User: What surface does this 65-residue minibinder cover on its target, a PIN domain-containing protein from Burkholderiaceae?

Target: MNAKKIFFDTNTLLYLLSSDTKKADWVTKNLQQSNVISVQVLNEFTSASIRKIKISNSELDEFLDLFTSTFNVRSLDIDTFETGLMVSRRYGYHHYDSMIIAAALQAGCEKLYSEDMQHRQVIDKRLQIVNPFL

Starting binder: HKATKAEKKKLKREIESAKRMEKRELREVRRRAVEEGDPNAEATARIVYATYQLYIRRRKLIIRQ

Predicted complex (target, then binder):
Amino acid sequence: MNAKKIFFDTNTLLYLLSSDTKKADWVTKNLQQSNVISVQVLNEFTSASIRKIKISNSELDEFLDLFTSTFNVRSLDIDTFETGLMVSRRYGYHHYDSMIIAAALQAGCEKLYSEDMQHRQVIDKRLQIVNPFL
Amino acid sequence: HKATKAEKKKLKREIESAKRMEKRELREVRRRAVEEGDPNAEATARIVYATYQLYIRRRKLIIRQ
Repeated sequence: MNAKKIFFDTNTLLYLLSSDTKKADWVTKNLQQSNVISVQVLNEFTSASIRKIKISNSELDEFLDLFTSTFNVRSLDIDTFETGLMVSRRYGYHHYDSMIIAAALQAGCEKLYSEDMQHRQVIDKRLQIVNPFL
Repeated sequence: HKATKAEKKKLKREIESAKRMEKRELREVRRRAVEEGDPNAEATARIVYATYQLYIRRRKLIIRQ
């Protein structure tokens, strides 16, 4: 029996940098050994943290080091891209959201935590998008 | 909104409490690994460390802004 794999989208991680202490503390308390992100999540987190909060290089490195040592980080390849196109066409998500969903599917995740996607939508009968704050 | 002087003082206390709790919990993980042979001890320790360090580092970031 395998641990339940849960994918964290970028905005879920970005609560760690926000003034919303309740959501930020929820993220830290809900880490599990089987949590998954992709390189896209790391890229988007880095871009947003530099742009929005003027994070220092050392502060950013501290967060990124924790993410890369804690999460299973998936690379993106051509199969991820092709799956993302299918997801976008079938479910109507914007391209980069579809790429997040594709990485979650390919990692074998059962849930994708996202506040910005459709709560409770099931993708391919095996991945459920969940807003953890509803 | 920037944290007030009182809010920063509370955050500093929370950081110190979290450091103590992290140390205590990691010690317990190590104790179970030795006494009970827990095969998941390394992974558990990694999650405990990350949980407390994310909590602490976020508060340090707020204090510095």

Advisor: Its second helix lies across a mostly helical surface. There the target presents hydrophobic Leu16, Phe63 and Leu66, acidic Asp25, Glu59 and Glu62, and loops at Ser18 and from Leu31 to Gln33. All structures and outcomes here are computed, not measured in experiments.

User: What does Ala50Glu do to the starting binder?

Advisor: With Ala50Glu, it is predicted to bind far more weakly. The binder's Ala50 rests against the target's Thr70, whereas the variant cannot be placed reliably on the target. A larger, charged side chain may be hard to accommodate there. The starting design remains the current lead.

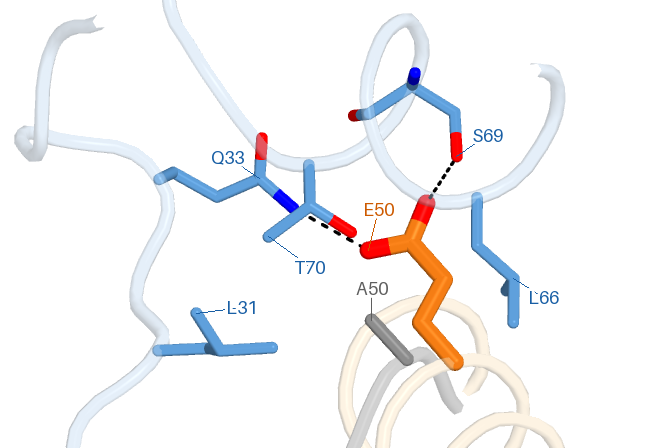
Ala50Glu near the target's Leu66, Ser69 and Thr70, with the old side chain gray, the new one orange and target residues blue. Only one of the repeated predictions is pictured each time, with dashes for its possible hydrogen bonds; a bond that most other predictions lack is treated as absent in the text.

User: What about Ile47Arg together with Ala50Ile?

Advisor: The pair comes out behind in the prediction and is dropped. Ile47 lies against the target's Leu31, Gln32 and Gln33, while arginine finds no lasting partner. Ile50 touches the target's Leu66 instead of Thr70. The binder gains contacts with the target's Ser69 and Ile53, but its Leu54 leaves the target's Leu16. Lost packing may explain the result, though neither edit can be blamed alone.

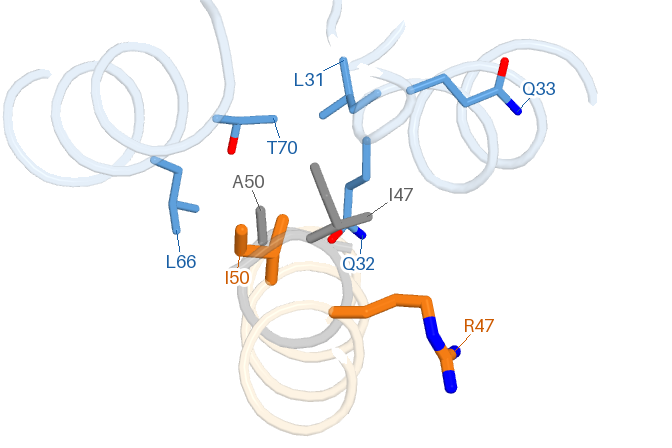
Ile47Arg and Ala50Ile with the target's Leu31, Gln32, Gln33, Leu66 and Thr70.

User: And Ala43Gln with Tyr49Val?

Advisor: This variant is expected to be a stronger binder, and it becomes the current lead. Gln43 touches the target's Gln33, as alanine did. Val49 gives up the tyrosine's contact with the target's Leu66, and the binder's Leu54 no longer meets the target's Thr28. These contacts do not explain the gain, and the edits' contributions cannot be separated.

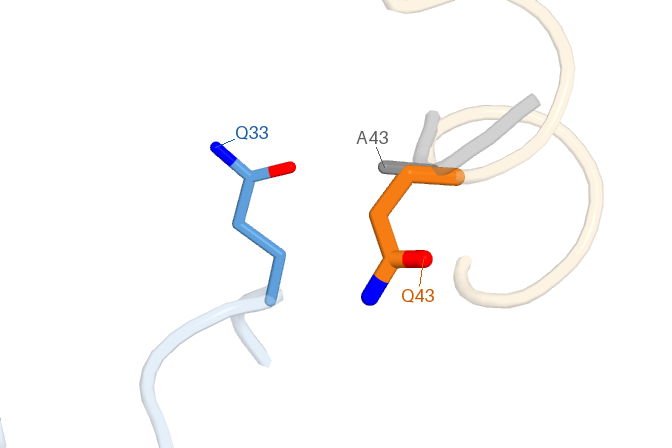
Ala43Gln beside the target's Gln33.

User: How does Thr51Ser fare?

Advisor: Thr51Ser is computed to be favorable and is carried forward. Serine keeps the hydrogen bond to the backbone of the target's Thr28 but loses threonine's packing there, and the binder's Tyr55 now reaches that residue. Removing a methyl group may let neighboring side chains settle differently in this design.

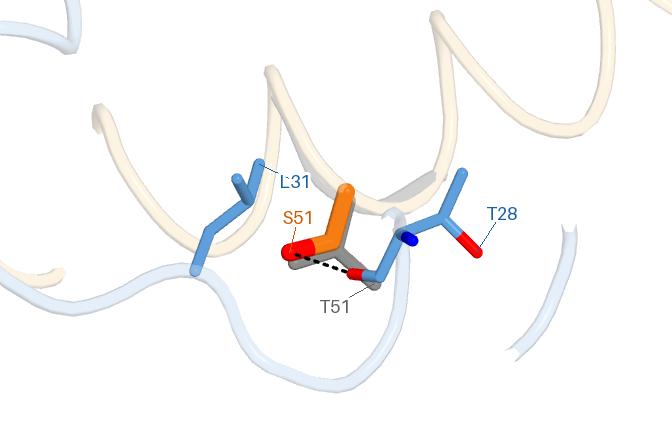
Thr51Ser with the target's Thr28 and Leu31.

User: What happens with Ile47Met?

Advisor: The Ile47Met variant is predicted to bind more weakly, so isoleucine stays. On the target, methionine still touches Gln32 and Gln33 but trades Leu31 for Thr70. The binder's Arg46 adds a hydrogen bond to the target's Ser69 backbone. Branched isoleucine may fit this loop better than flexible methionine does.

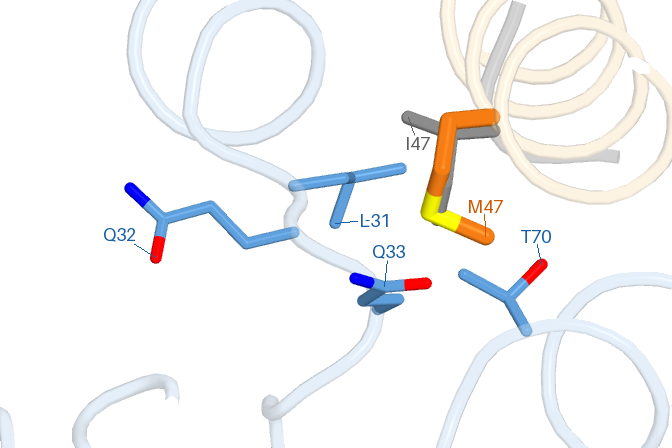
Ile47Met among the target's Leu31, Gln32, Gln33 and Thr70.

User: How about Ala50Trp plus Tyr55Gln?

Advisor: Together they come out far behind in the prediction, and neither is kept. Trp50 spreads over the target's Leu66, Ser69 and Thr70, while Gln55 retains the target's Thr28 but loses Asp25. The binder's Ile47 also parts from the target's Leu31 and Gln33, and the binder's Gln53 from the target's Leu66. The bulky ring may push its neighbors away, but losing the tyrosine could matter too.

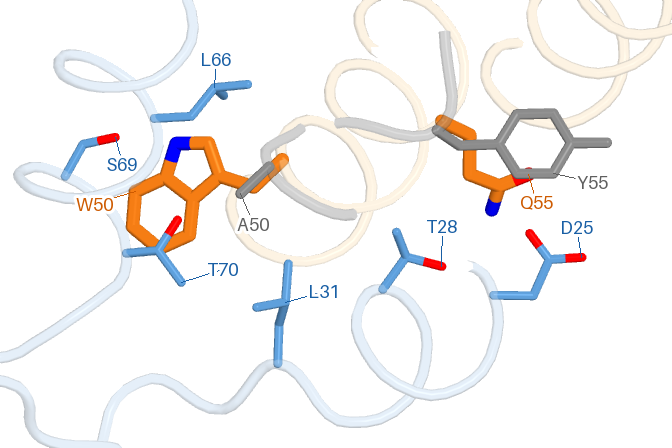
Ala50Trp and Tyr55Gln with the target's Asp25, Thr28, Leu66, Ser69 and Thr70.

User: What does Arg64Asp do?

Advisor: Arg64Asp is computed to be strongly unfavorable and is set aside. In the current lead, Arg64, near the binder's C-terminus, forms a salt bridge with the target's Glu59. Aspartate holds no stable contact and probably repels that glutamate. The binder shifts, and although its Arg57 now pairs with Glu59, its Ile47, Ala50 and Ser51 lose contacts with the target's Gln32, Thr70 and Thr28, respectively.

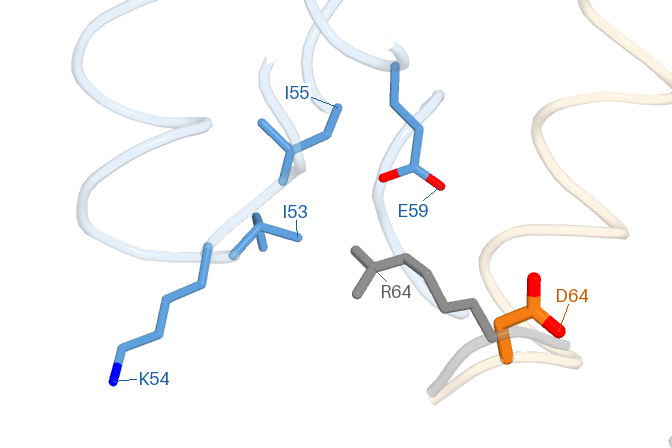
Arg64Asp near the target's Ile53, Lys54, Ile55 and Glu59.

User: And Arg58Asn?

Advisor: With Arg58Asn the binder is predicted to bind more tightly, making this the current lead. Asparagine preserves arginine's hydrogen bonds to the target backbone at Leu16 and Ser18, while giving up Thr21 and Ala24. The binder's Arg59, Leu61 and Ile62 gain packing against the target's Thr21, Leu17 and Ser19, respectively. The shorter side chain plausibly lets this end of the helix sit closer.

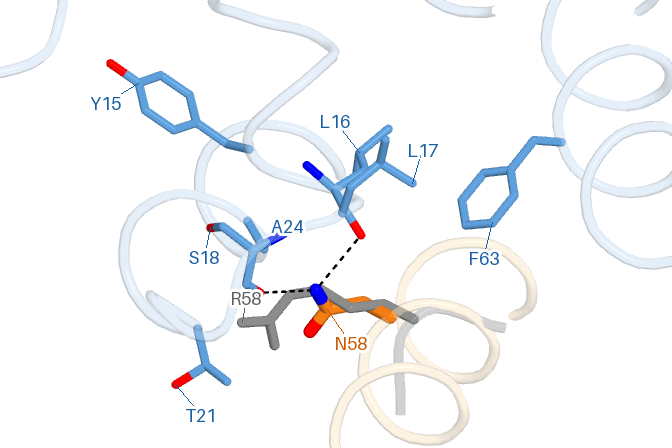
Arg58Asn with the target's Leu16, Leu17, Ser18, Thr21 and Ala24.

User: What is the effect of Ile47Asp?

Advisor: Ile47Asp comes out about level in the prediction and is not adopted. Aspartate keeps the target's Gln32, loses Leu31 and Gln33, and hydrogen-bonds to Thr70. The binder's Gln43 exchanges packing against the target's Gln33 for a hydrogen bond to the Ser69 backbone. The new polar contacts may offset the lost packing.

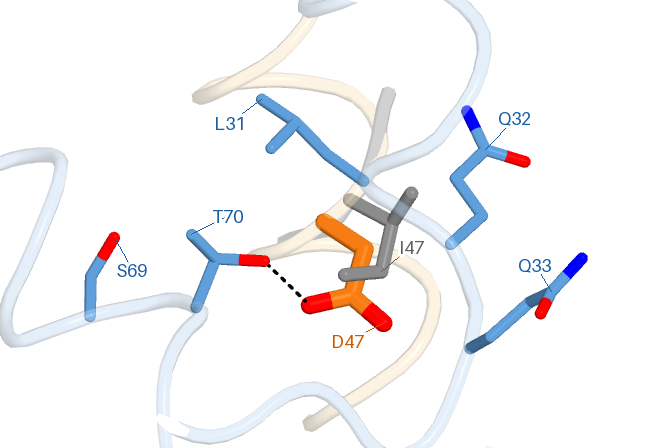
Ile47Asp with the target's Leu31, Gln32, Gln33, Ser69 and Thr70.

User: How does Ser51Thr compare?

Advisor: Ser51Thr is computed to be roughly neutral, so serine stays. Both residues hydrogen-bond to the backbone of the target's Thr28, and threonine adds packing there. Serine's earlier advantage thus seems to depend on its surroundings, which now include the binder's Asn58.

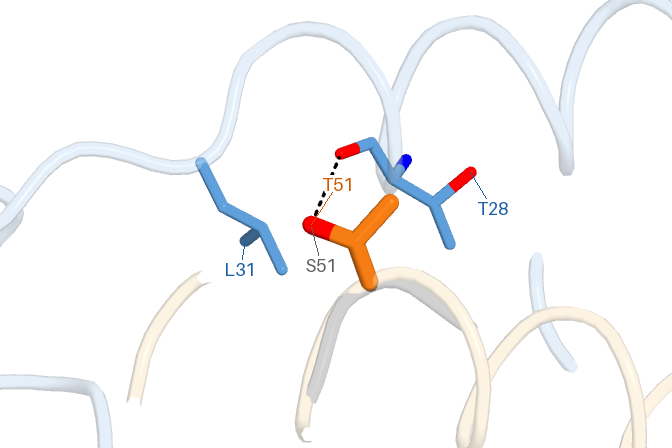
Ser51Thr beside the target's Thr28 and Leu31.

User: What about Ala50Arg?

Advisor: The Ala50Arg variant is expected to be a weaker binder, and alanine is retained. Arginine still touches the target's Thr70 and adds packing and a backbone hydrogen bond at Ser69. Those additions do not account for the decline, though confining a long, charged side chain may cost more than they return.

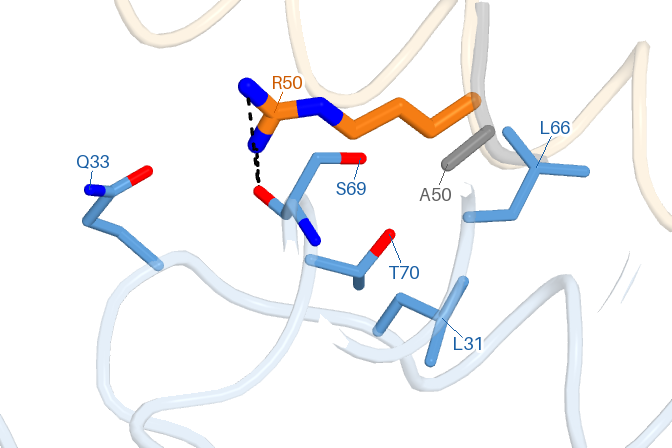
Ala50Arg near the target's Leu66, Ser69 and Thr70.

User: And Arg59Thr?

Advisor: Arg59Thr comes out far behind in the prediction, leaving the current lead unchanged. Arg59 lies against the target's Thr21 and forms a salt bridge with Asp25. With threonine, no dependable binding arrangement emerges. A short, neutral side chain presumably cannot replace that charge pairing.

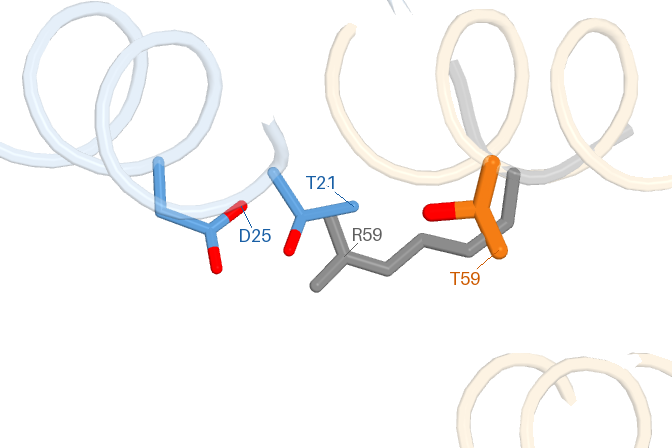
Arg59Thr, with the variant overlaid on the earlier design's pose, beside the target's Thr21 and Asp25.

User: How does Leu54Phe fare?

Advisor: Leu54Phe is computed to be highly unfavorable and is discarded. Leu54 nestles among the target's Leu16, Phe63, Leu66 and Phe67. The variant docks differently, with phenylalanine against the target's Leu17, Ile53, Ile55 and Glu59. This suggests that the ring, although hydrophobic, is too large for the leucine's site.

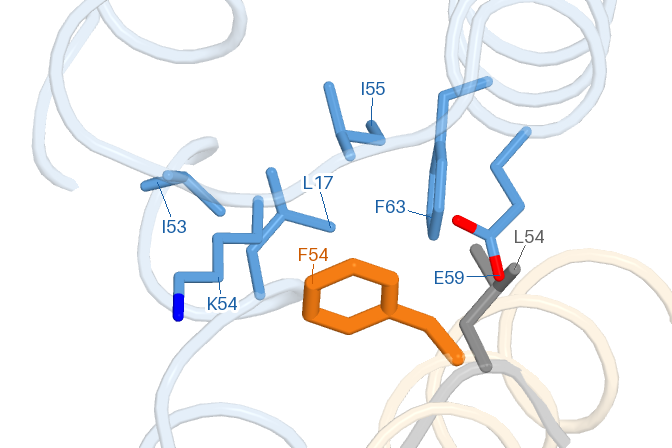
Leu54Phe, with the old binder overlaid on the new pose, near the target's Leu17, Ile53, Ile55 and Glu59.

User: What do Arg46Gln and Leu54Gln do together?

Advisor: This variant is predicted to bind much more weakly, so neither edit is kept. Arg46 only grazes the target's Ser69, and Gln46 has no consistent partner. Gln54 touches the target's Leu16 and Thr28 but loses Phe63, Leu66 and Phe67, and the binder's Gln43, Ile47 and Ala50 lose packing too. A polar amide in the hydrophobic patch is a likely cause, although the pair does not isolate it.

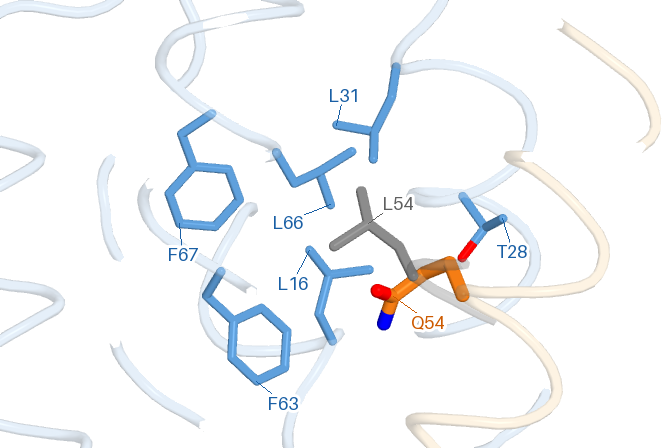
Leu54Gln with the target's Leu16, Thr28, Phe63, Leu66 and Phe67.

User: What happens with Leu61Lys?

Advisor: The Leu61Lys variant is expected to be a far weaker binder, and leucine stays. Leu61 sits against the target's Leu17, Ile53 and Phe63, while the variant's position on the target is uncertain. Those nonpolar residues probably offer nothing to compensate for burying lysine's charge.

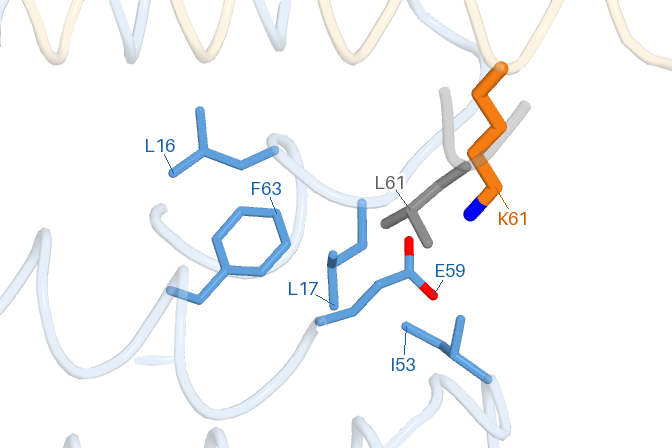
Leu61Lys near the target's Leu17, Ile53 and Phe63.

User: And Ile62Ser?

Advisor: Ile62Ser comes out far behind in the prediction and is not carried forward. Ile62 covers the target's loop residues Ser18 and Ser19, whereas serine reaches only Ser19. The binder's Asn58 picks up the target's Ala24, but the binder's Ala50 and Leu54 lose the target's Thr70 and Phe67, respectively. Isoleucine's bulk may help seat the whole helix.

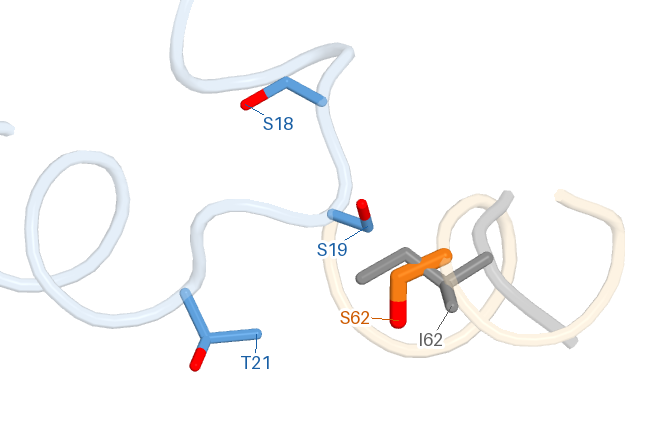
Ile62Ser beside the target's Ser18, Ser19 and Thr21.

User: Which design ranks best overall?

Advisor: The one carrying Ala43Gln, Tyr49Val, Thr51Ser and Arg58Asn, which is predicted to bind far more tightly than the start and has a confidently modelled interface.

Its sequence: HKATKAEKKKLKREIESAKRMEKRELREVRRRAVEEGDPNAEQTARIVVASYQLYIRNRKLIIRQ

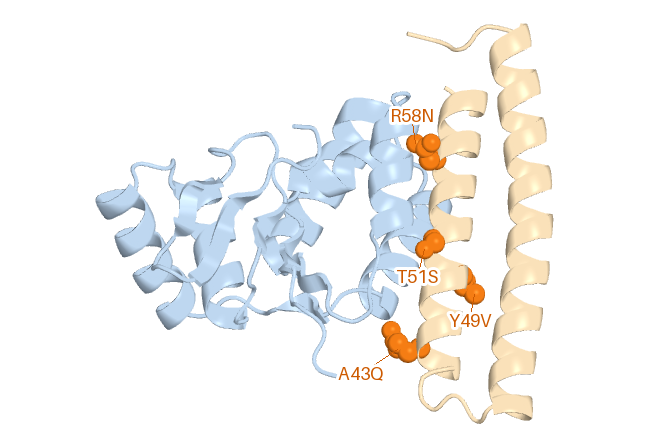
The whole final complex, with the target pale blue, the binder pale orange and side chains that differ from the start as orange spheres.

User: What does this target want from a binder?

Advisor: The predictions favor a helix with well-fitted aliphatic side chains: Leu54 on the target's Leu16, Phe63, Leu66 and Phe67, Leu61 on its Leu17, Ile53 and Phe63, and Ile62 over its Ser18 and Ser19. They also favor positive charge at binder positions 59 and 64, where arginines pair with the target's Asp25 and Glu59.

Compact polar residues suit the hydrogen bonds to the target backbone, with asparagine at binder position 58 and serine at 51, where threonine does about as well once Asn58 is present. Alanine is the best of the residues tried at position 50. At 47, isoleucine and aspartate fare similarly through different contacts, while methionine falls behind.

The predictions argue against large or charged residues at binder position 50, phenylalanine and probably polar residues at 54, lysine at 61, a small polar residue at 62, and removing the salt bridge at 59 or 64.